A helical tyrosine lay at the heart of the site on the target, a Retrotransposon Copia-like N-terminal domain-containing protein from Botrytis. A 91-residue minibinder against this site was varied with mutations chosen by a script. All structures and effects on binding were computed, so they are plausible estimates and not measurements.

Target sequence: MDSEISFIPEALKGRSNYMEWKYRSEIYLGINGFMTYIDGTEAPPNKALYTNSKGEFLSRELAITYNDNLSEYHRDERKALGAVQSITSSDLVGRFMDKKTAKDLWDSINKVYGESFTK

Starting binder: SRRIRRLLRLLLRENGVSPERARKYNKLTDAEVEEELRLHAKALSQAAAESKQILARYLSTGGGTEQAKDLLRRKIAEFEQIVADVRRALA

Folding the sequences together gives this model.
Amino acid sequence: MDSEISFIPEALKGRSNYMEWKYRSEIYLGINGFMTYIDGTEAPPNKALYTNSKGEFLSRELAITYNDNLSEYHRDERKALGAVQSITSSDLVGRFMDKKTAKDLWDSINKVYGESFTK
Amino acid sequence: SRRIRRLLRLLLRENGVSPERARKYNKLTDAEVEEELRLHAKALSQAAAESKQILARYLSTGGGTEQAKDLLRRKIAEFEQIVADVRRALA
């Protein structure tokens, strides 16, 4: 049995529930292991560390390692993106549909709603 | 006044507000800063309470990874400390 205890914060509706949504979403994303893809501490592997100045891989083994790490990164990043989308109301998801990573979506939401001095 | 503005700056950073946009809050009056802090403290209190409920459920059911439980403990402590700091600053 591999299901987690069911907990999903109320979806973001706009400024009216942003502050509550933000803190609850950090908990939700954190306990599910998505937060490092969202806060910028996780990044795709740097190809320059695996290649020479001409862009050629330094070895076959390093090429395999790079591609494996890149595939793993993209898979986990897609899961994080889906998680942020799932806690954003469907009305708002359309407004951010050009955001292709969890970090871009999260940062865009916070930029739009994270300032409250115009209330 | 300096203490409430430092707390607000911390909370704005936690919410992903850039330093550039955070400077726009310098125009708020002390009363407006205090009200902003009250809104944050309310939301933090609610998130801490919910995190305690999740942690209690994990402990009672054996669910959740140790990493998830450790994160919940850290966030509960962090959120409650910020709420206490805000309440002390506004007292």

Initially, target Tyr23 accepted or donated hydrogen bonds with binder Asn15 and His40, and lay against binder Ala43, Leu44, Ala47 and Phe79. The binder's helix 2 met the target's Glu115–Phe117 loop, while its helix 4 covered target Ile27, Gly30 and Ile31.

## Step 1: V17T, E36L, S51T

Compared with the starting design, the V17T, E36L and S51T variant was predicted to bind worse. In helix 3, Leu36 traded the glutamate's hydrogen bond to target Ser116 for contact with Phe117, while position 51 still only grazed target Ile27. Loop residue Thr17 made no steady contact. Binder Tyr25 also lost its hydrogen bond to the Ser116 backbone, so poorer anchoring of the target loop may have contributed.

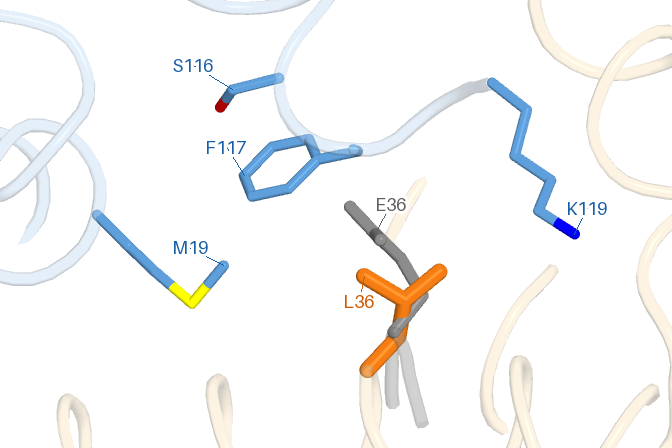
E36L with target Met19, Ser116, Phe117 and Lys119, showing the old side chain in gray, the new in orange and target residues in blue. These views use one predicted model apiece and draw its polar contacts as dashes; the text counts only contacts that most of the models share.

## Step 2: Q46Y

Once Q46Y was in the sequence, predicted affinity was essentially unchanged, and the mutation was not kept. Gln46 in helix 3 had only brushed target Glu20, and tyrosine found no lasting partner.

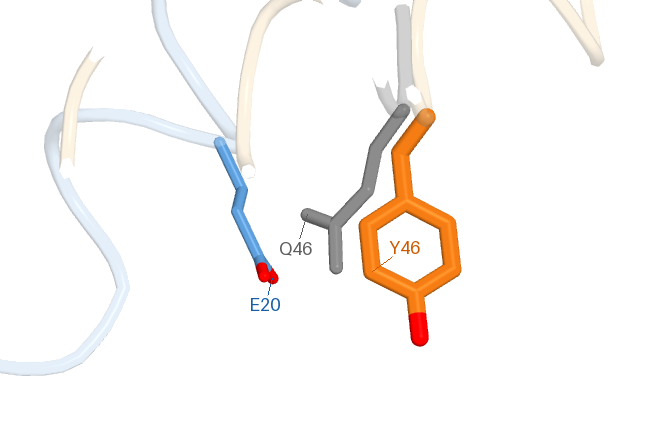
Q46Y with target Glu20.

## Step 3: N15D

If N15D were made, the prediction indicated, binding would be severely compromised. Asn15 in helix 1 had hydrogen-bonded to target Tyr23, whereas the variant could not be placed reliably. A charge may be costly to bury where a neutral amide sat.

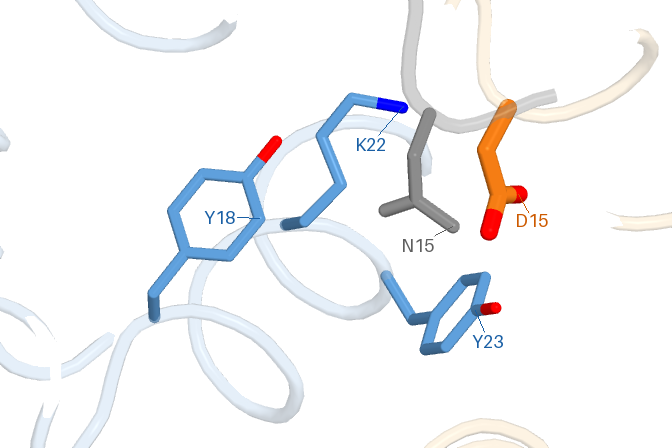
N15D laid onto the earlier pose, with target Tyr18, Lys22 and Tyr23.

## Step 4: L28F

With L28F, the modelled interaction lost much of its strength. Leu28, in a binder loop, had rested against target Phe117. No dependable complex emerged with phenylalanine, perhaps because the larger, rigid ring did not fit.

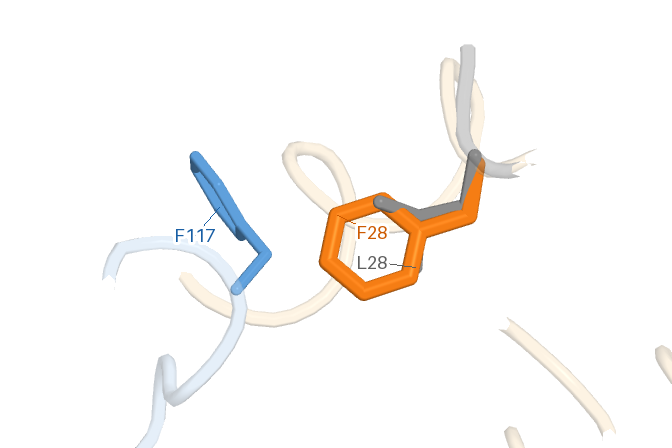
L28F laid onto the earlier pose, with target Phe117.

## Step 5: L12F

The L12F variant was computed to bind far worse than the current lead. Leu12 in helix 1 had scarcely reached target Gly114, and the variant's placement was uncertain. So slight an original contact did not explain the drop.

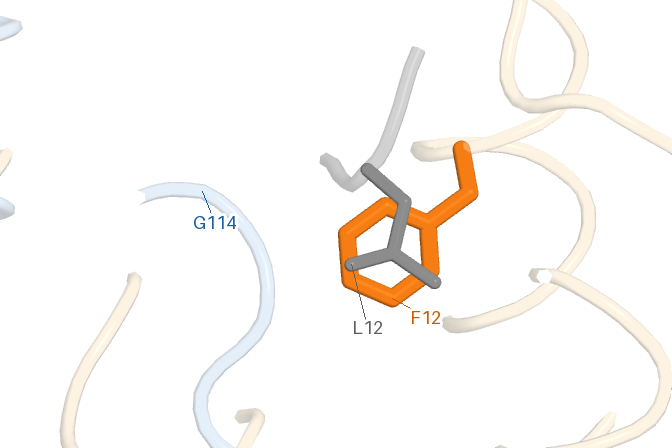
L12F superimposed on the earlier pose, with target Gly114.

## Step 6: L44H

With L44H in place, expected affinity was lower. Leu44 in helix 3 had lain against target Tyr23, and the variant had no well-defined binding mode. A polar imidazole may have suited this nonpolar contact poorly.

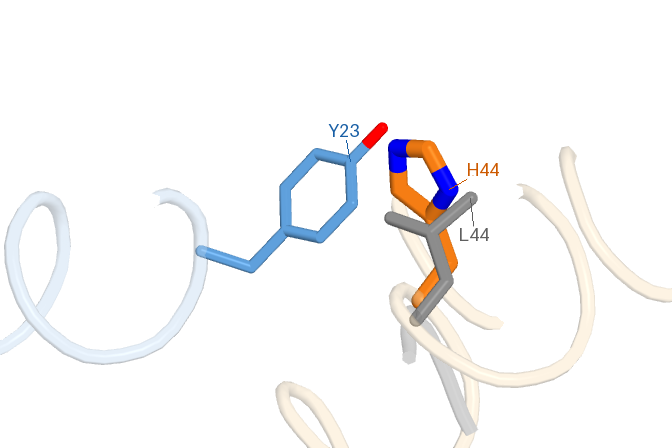
L44H superimposed on the earlier pose, with target Tyr23.

## Step 7: L11A

Making L11A was predicted to compromise binding. Shortening this helix 1 side chain removed a glancing contact with target Tyr23, although binder Arg57 and Leu71 newly reached target Phe7 and Ile31, respectively. The leucine may have helped support the binder's own fold.

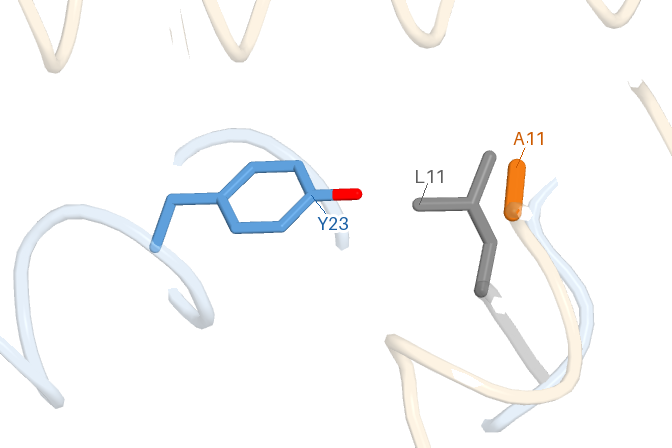
L11A with target Tyr23.

## Step 8: R21E, R57L, L72F

The interaction made by the R21E, R57L and L72F variant was modelled as far weaker. Arg21 in helix 2 had formed a salt bridge with target Glu115, Arg57 in helix 3 had touched target Ile5, and Leu72 in helix 4 had met target Ile31. No trustworthy arrangement remained. Repulsion between Glu21 and Glu115 was plausible but could not be separated from the other changes.

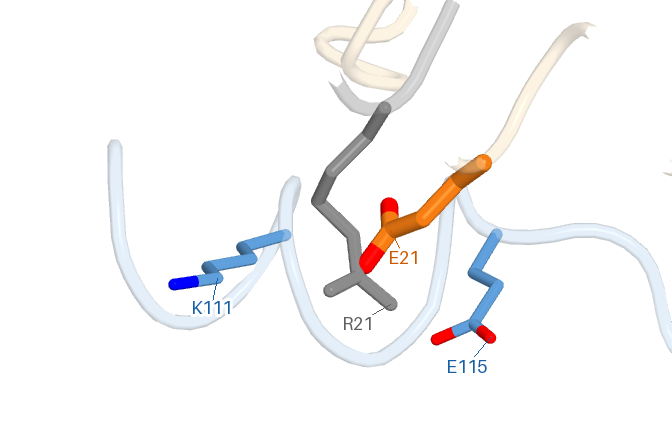
R21E with target Lys111 and Glu115.

## Step 9: E14Y, E36G, A47Q

For E14Y, E36G and A47Q together, predicted binding was far worse, leaving the starting design as the current lead. Glu14 in helix 1 had lacked a steady partner, whereas Glu36 had hydrogen-bonded to target Ser116 and Ala47 had abutted target Tyr23. The variant could not be positioned with confidence. Glycine may have loosened helix 3, or glutamine crowded the tyrosine.

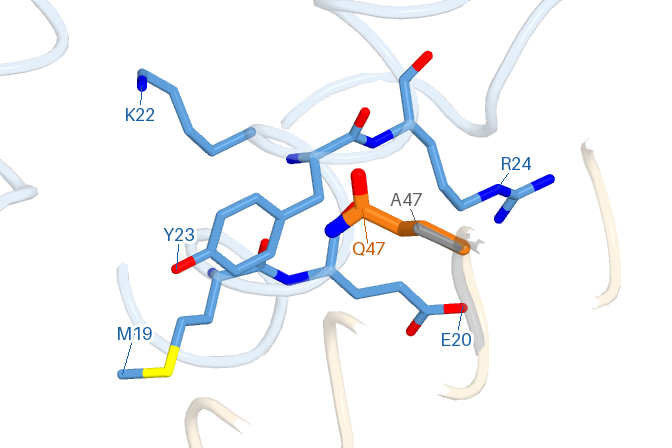
A47Q laid onto the earlier pose, with target Met19, Glu20, Lys22, Tyr23 and Arg24.

## Step 10: L71Y

Once L71Y was introduced, predicted affinity was much higher, and the variant became the current lead. Leu71 in helix 4 had rested on target Gly30. Tyrosine kept that contact, extended over Glu26 and Ile27, and hydrogen-bonded to the Glu26 backbone, while binder Lys75 gained a salt bridge to Glu26. Glycine leaves a shallow hollow on a helix, which probably suited a broad ring with a polar tip.

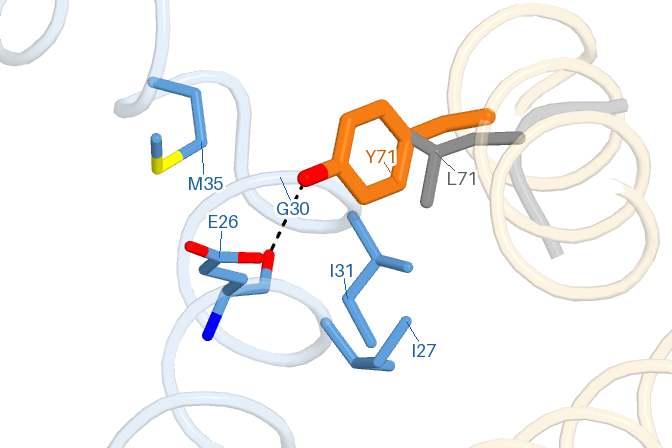
L71Y with target Glu26, Ile27, Gly30, Ile31 and Met35.

## Step 11: E36V, S51W, Q67S

Adding E36V, S51W and Q67S was expected to impair binding greatly. Trp51 reached target Phe7, Ile27, Tyr28 and Ile31 and hydrogen-bonded to the Arg24 backbone. However, position 36 lost its hydrogen bond to target Ser116, position 67 in helix 4 lost its bond to the target Gly30 backbone, and binder Tyr71 no longer lay against Glu26. These losses, or the tryptophan's bulk, may have outweighed the added contacts.

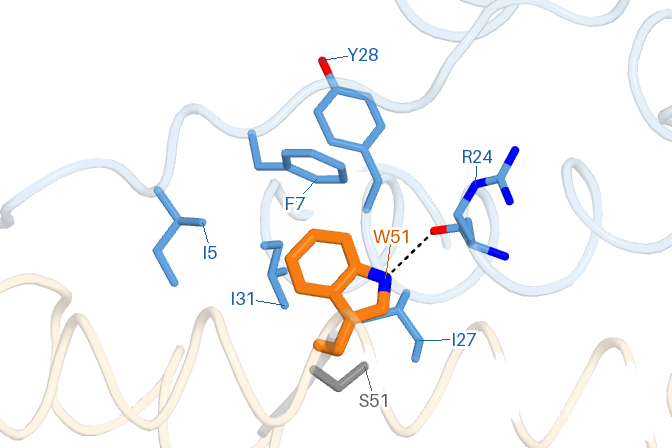
S51W with target Ile5, Phe7, Arg24, Ile27, Tyr28 and Ile31.

## Step 12: A47F

The A47F variant's computed interaction lost strength against the current lead. The ring kept alanine's contact with target Tyr23 and added Glu20 and Arg24. Yet binder Leu39 and Ala43 parted from target Met19 and Glu20, respectively, suggesting that the extra bulk displaced helix 3.

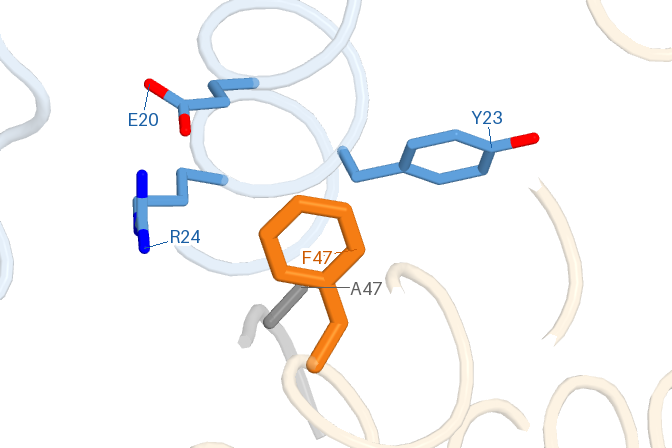
A47F with target Glu20, Tyr23 and Arg24.

## Step 13: Y25F, I54E, Y71F

Set against the current lead, the Y25F, I54E and Y71F variant was predicted to bind worse. Phe25 in helix 2 met target Glu115, and Glu54 in helix 3 put a charge against target Phe7, where isoleucine had been. Phe71 retained the ring contacts but lost the hydrogen bond to the target Glu26 backbone. Either the charge or a missing hydroxyl could have been responsible.

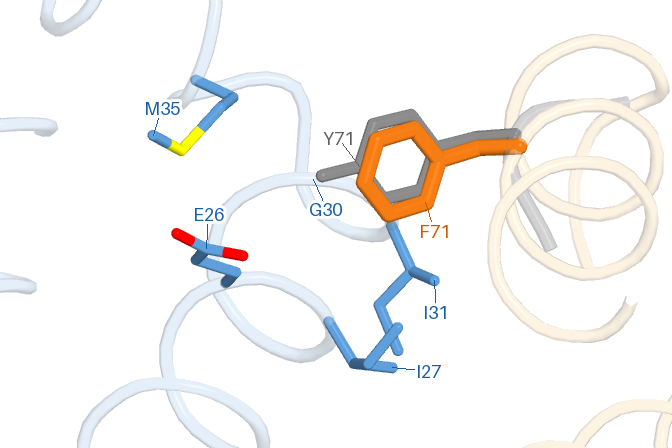
Y71F with target Glu26, Ile27, Gly30, Ile31 and Met35.

## Step 14: A43F

With A43F in the sequence, modelled affinity stayed about the same, and the current lead was retained. Like alanine, this helix 3 phenylalanine touched target Met19, Glu20 and Tyr23. New contacts from binder Val17 to target Gly114 and from binder Tyr71 to target Met35 brought no evident advantage.

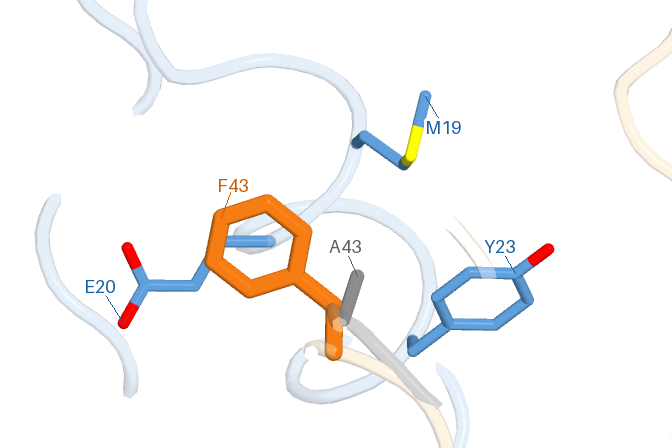
A43F with target Met19, Glu20 and Tyr23.

## Step 15: R21M, E50M, Q67V

If R21M, E50M and Q67V were made, binding would suffer badly, according to the prediction. The mutations removed salt bridges to target Glu115 and Arg24 and the hydrogen bond to Gly30. The binder sat differently, with Met21 on target Tyr23, Met50 on Ile31 and Val67 on Thr41. The polar contacts had probably helped set its orientation.

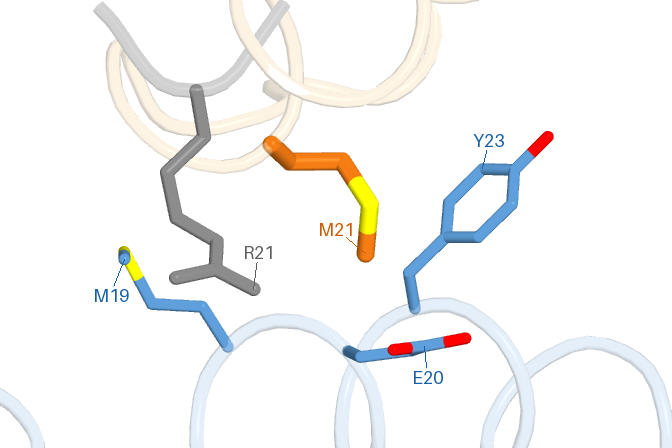
R21M with target Met19, Glu20 and Tyr23, the old binder laid onto the new pose.

## Step 16: R21N, A43F, L44A

With R21N, A43F and L44A, the predicted interaction gained strength, and this variant became the current lead. Asn21 stayed against target Glu115 while binder Lys24 took over the salt bridge. Phe43 and Ala44 both touched target Tyr23, and the Gly114 and Met35 contacts of step 14 returned. Binder Asn15 lost its bond to Tyr23, and Tyr71 and Lys75 left target Ile27. Since A43F alone had been neutral, a smaller neighbour may have accommodated the ring, although the rearrangement at Glu115 could equally have mattered.

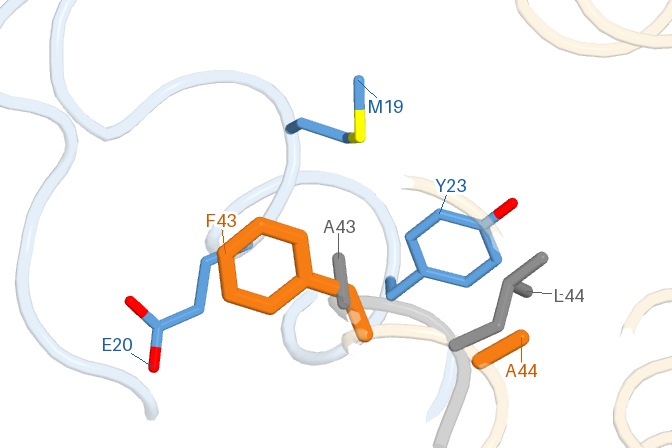
A43F and L44A with target Met19, Glu20 and Tyr23.

## Step 17: F79Y

The F79Y variant's computed binding was about equivalent to that of the current lead, and it was not adopted. In helix 4, Tyr79 kept the contacts with target Tyr23 and Ile27 and added a hydrogen bond to the Tyr23 backbone. That bond may only have repaid the cost of removing the hydroxyl from water.

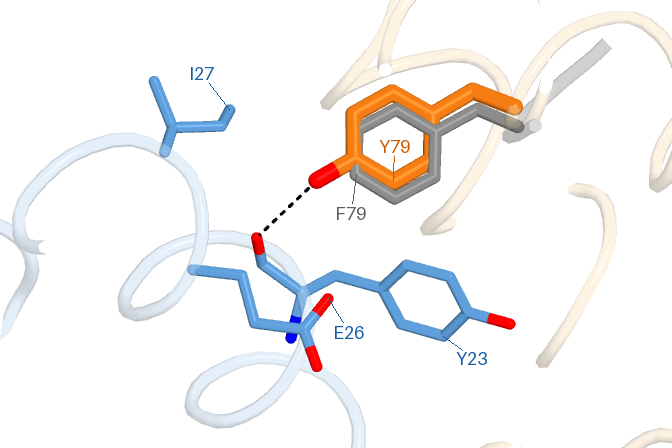
F79Y with target Tyr23, Glu26 and Ile27.

## Final design and site preferences

The best design came from step 16. It carried R21N, A43F, L44A and L71Y and was predicted to bind far better than the start.

Final binder: SRRIRRLLRLLLRENGVSPENARKYNKLTDAEVEEELRLHAKFASQAAAESKQILARYLSTGGGTEQAKDYLRRKIAEFEQIVADVRRALA

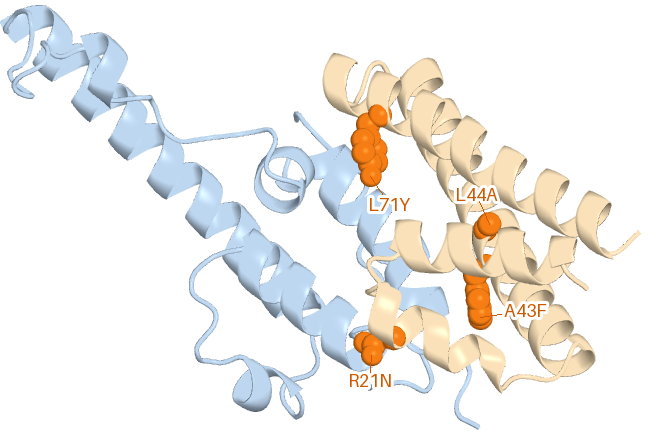
The final complex, with the target pale blue, the binder pale orange and side chains that differ from the start as orange spheres.

The predictions most clearly favored tyrosine at binder position 71, covering target Gly30 and bonding to the Glu26 backbone. Around target Tyr23, they favored a small Ala47, an aromatic residue at 79, and Phe43 with Ala44 when accompanied by Asn21. Nonpolar binder Leu28, Ile54 and Leu72 were retained against target Phe117, Phe7 and Ile31, respectively. The preferred design also had polar links from binder Asn15 to target Lys22, Lys24 to Glu115, Tyr25 and Glu36 to the Ser116–Phe117 backbone, Glu50 to Arg24, Gln67 to Gly30, and Lys75 to Glu26.

In the binder, the predictions disfavored phenylalanine at 12, 28 or 47, aspartate at 15, histidine at 44, alanine at 11, and combinations that exchanged polar links for hydrophobic contact.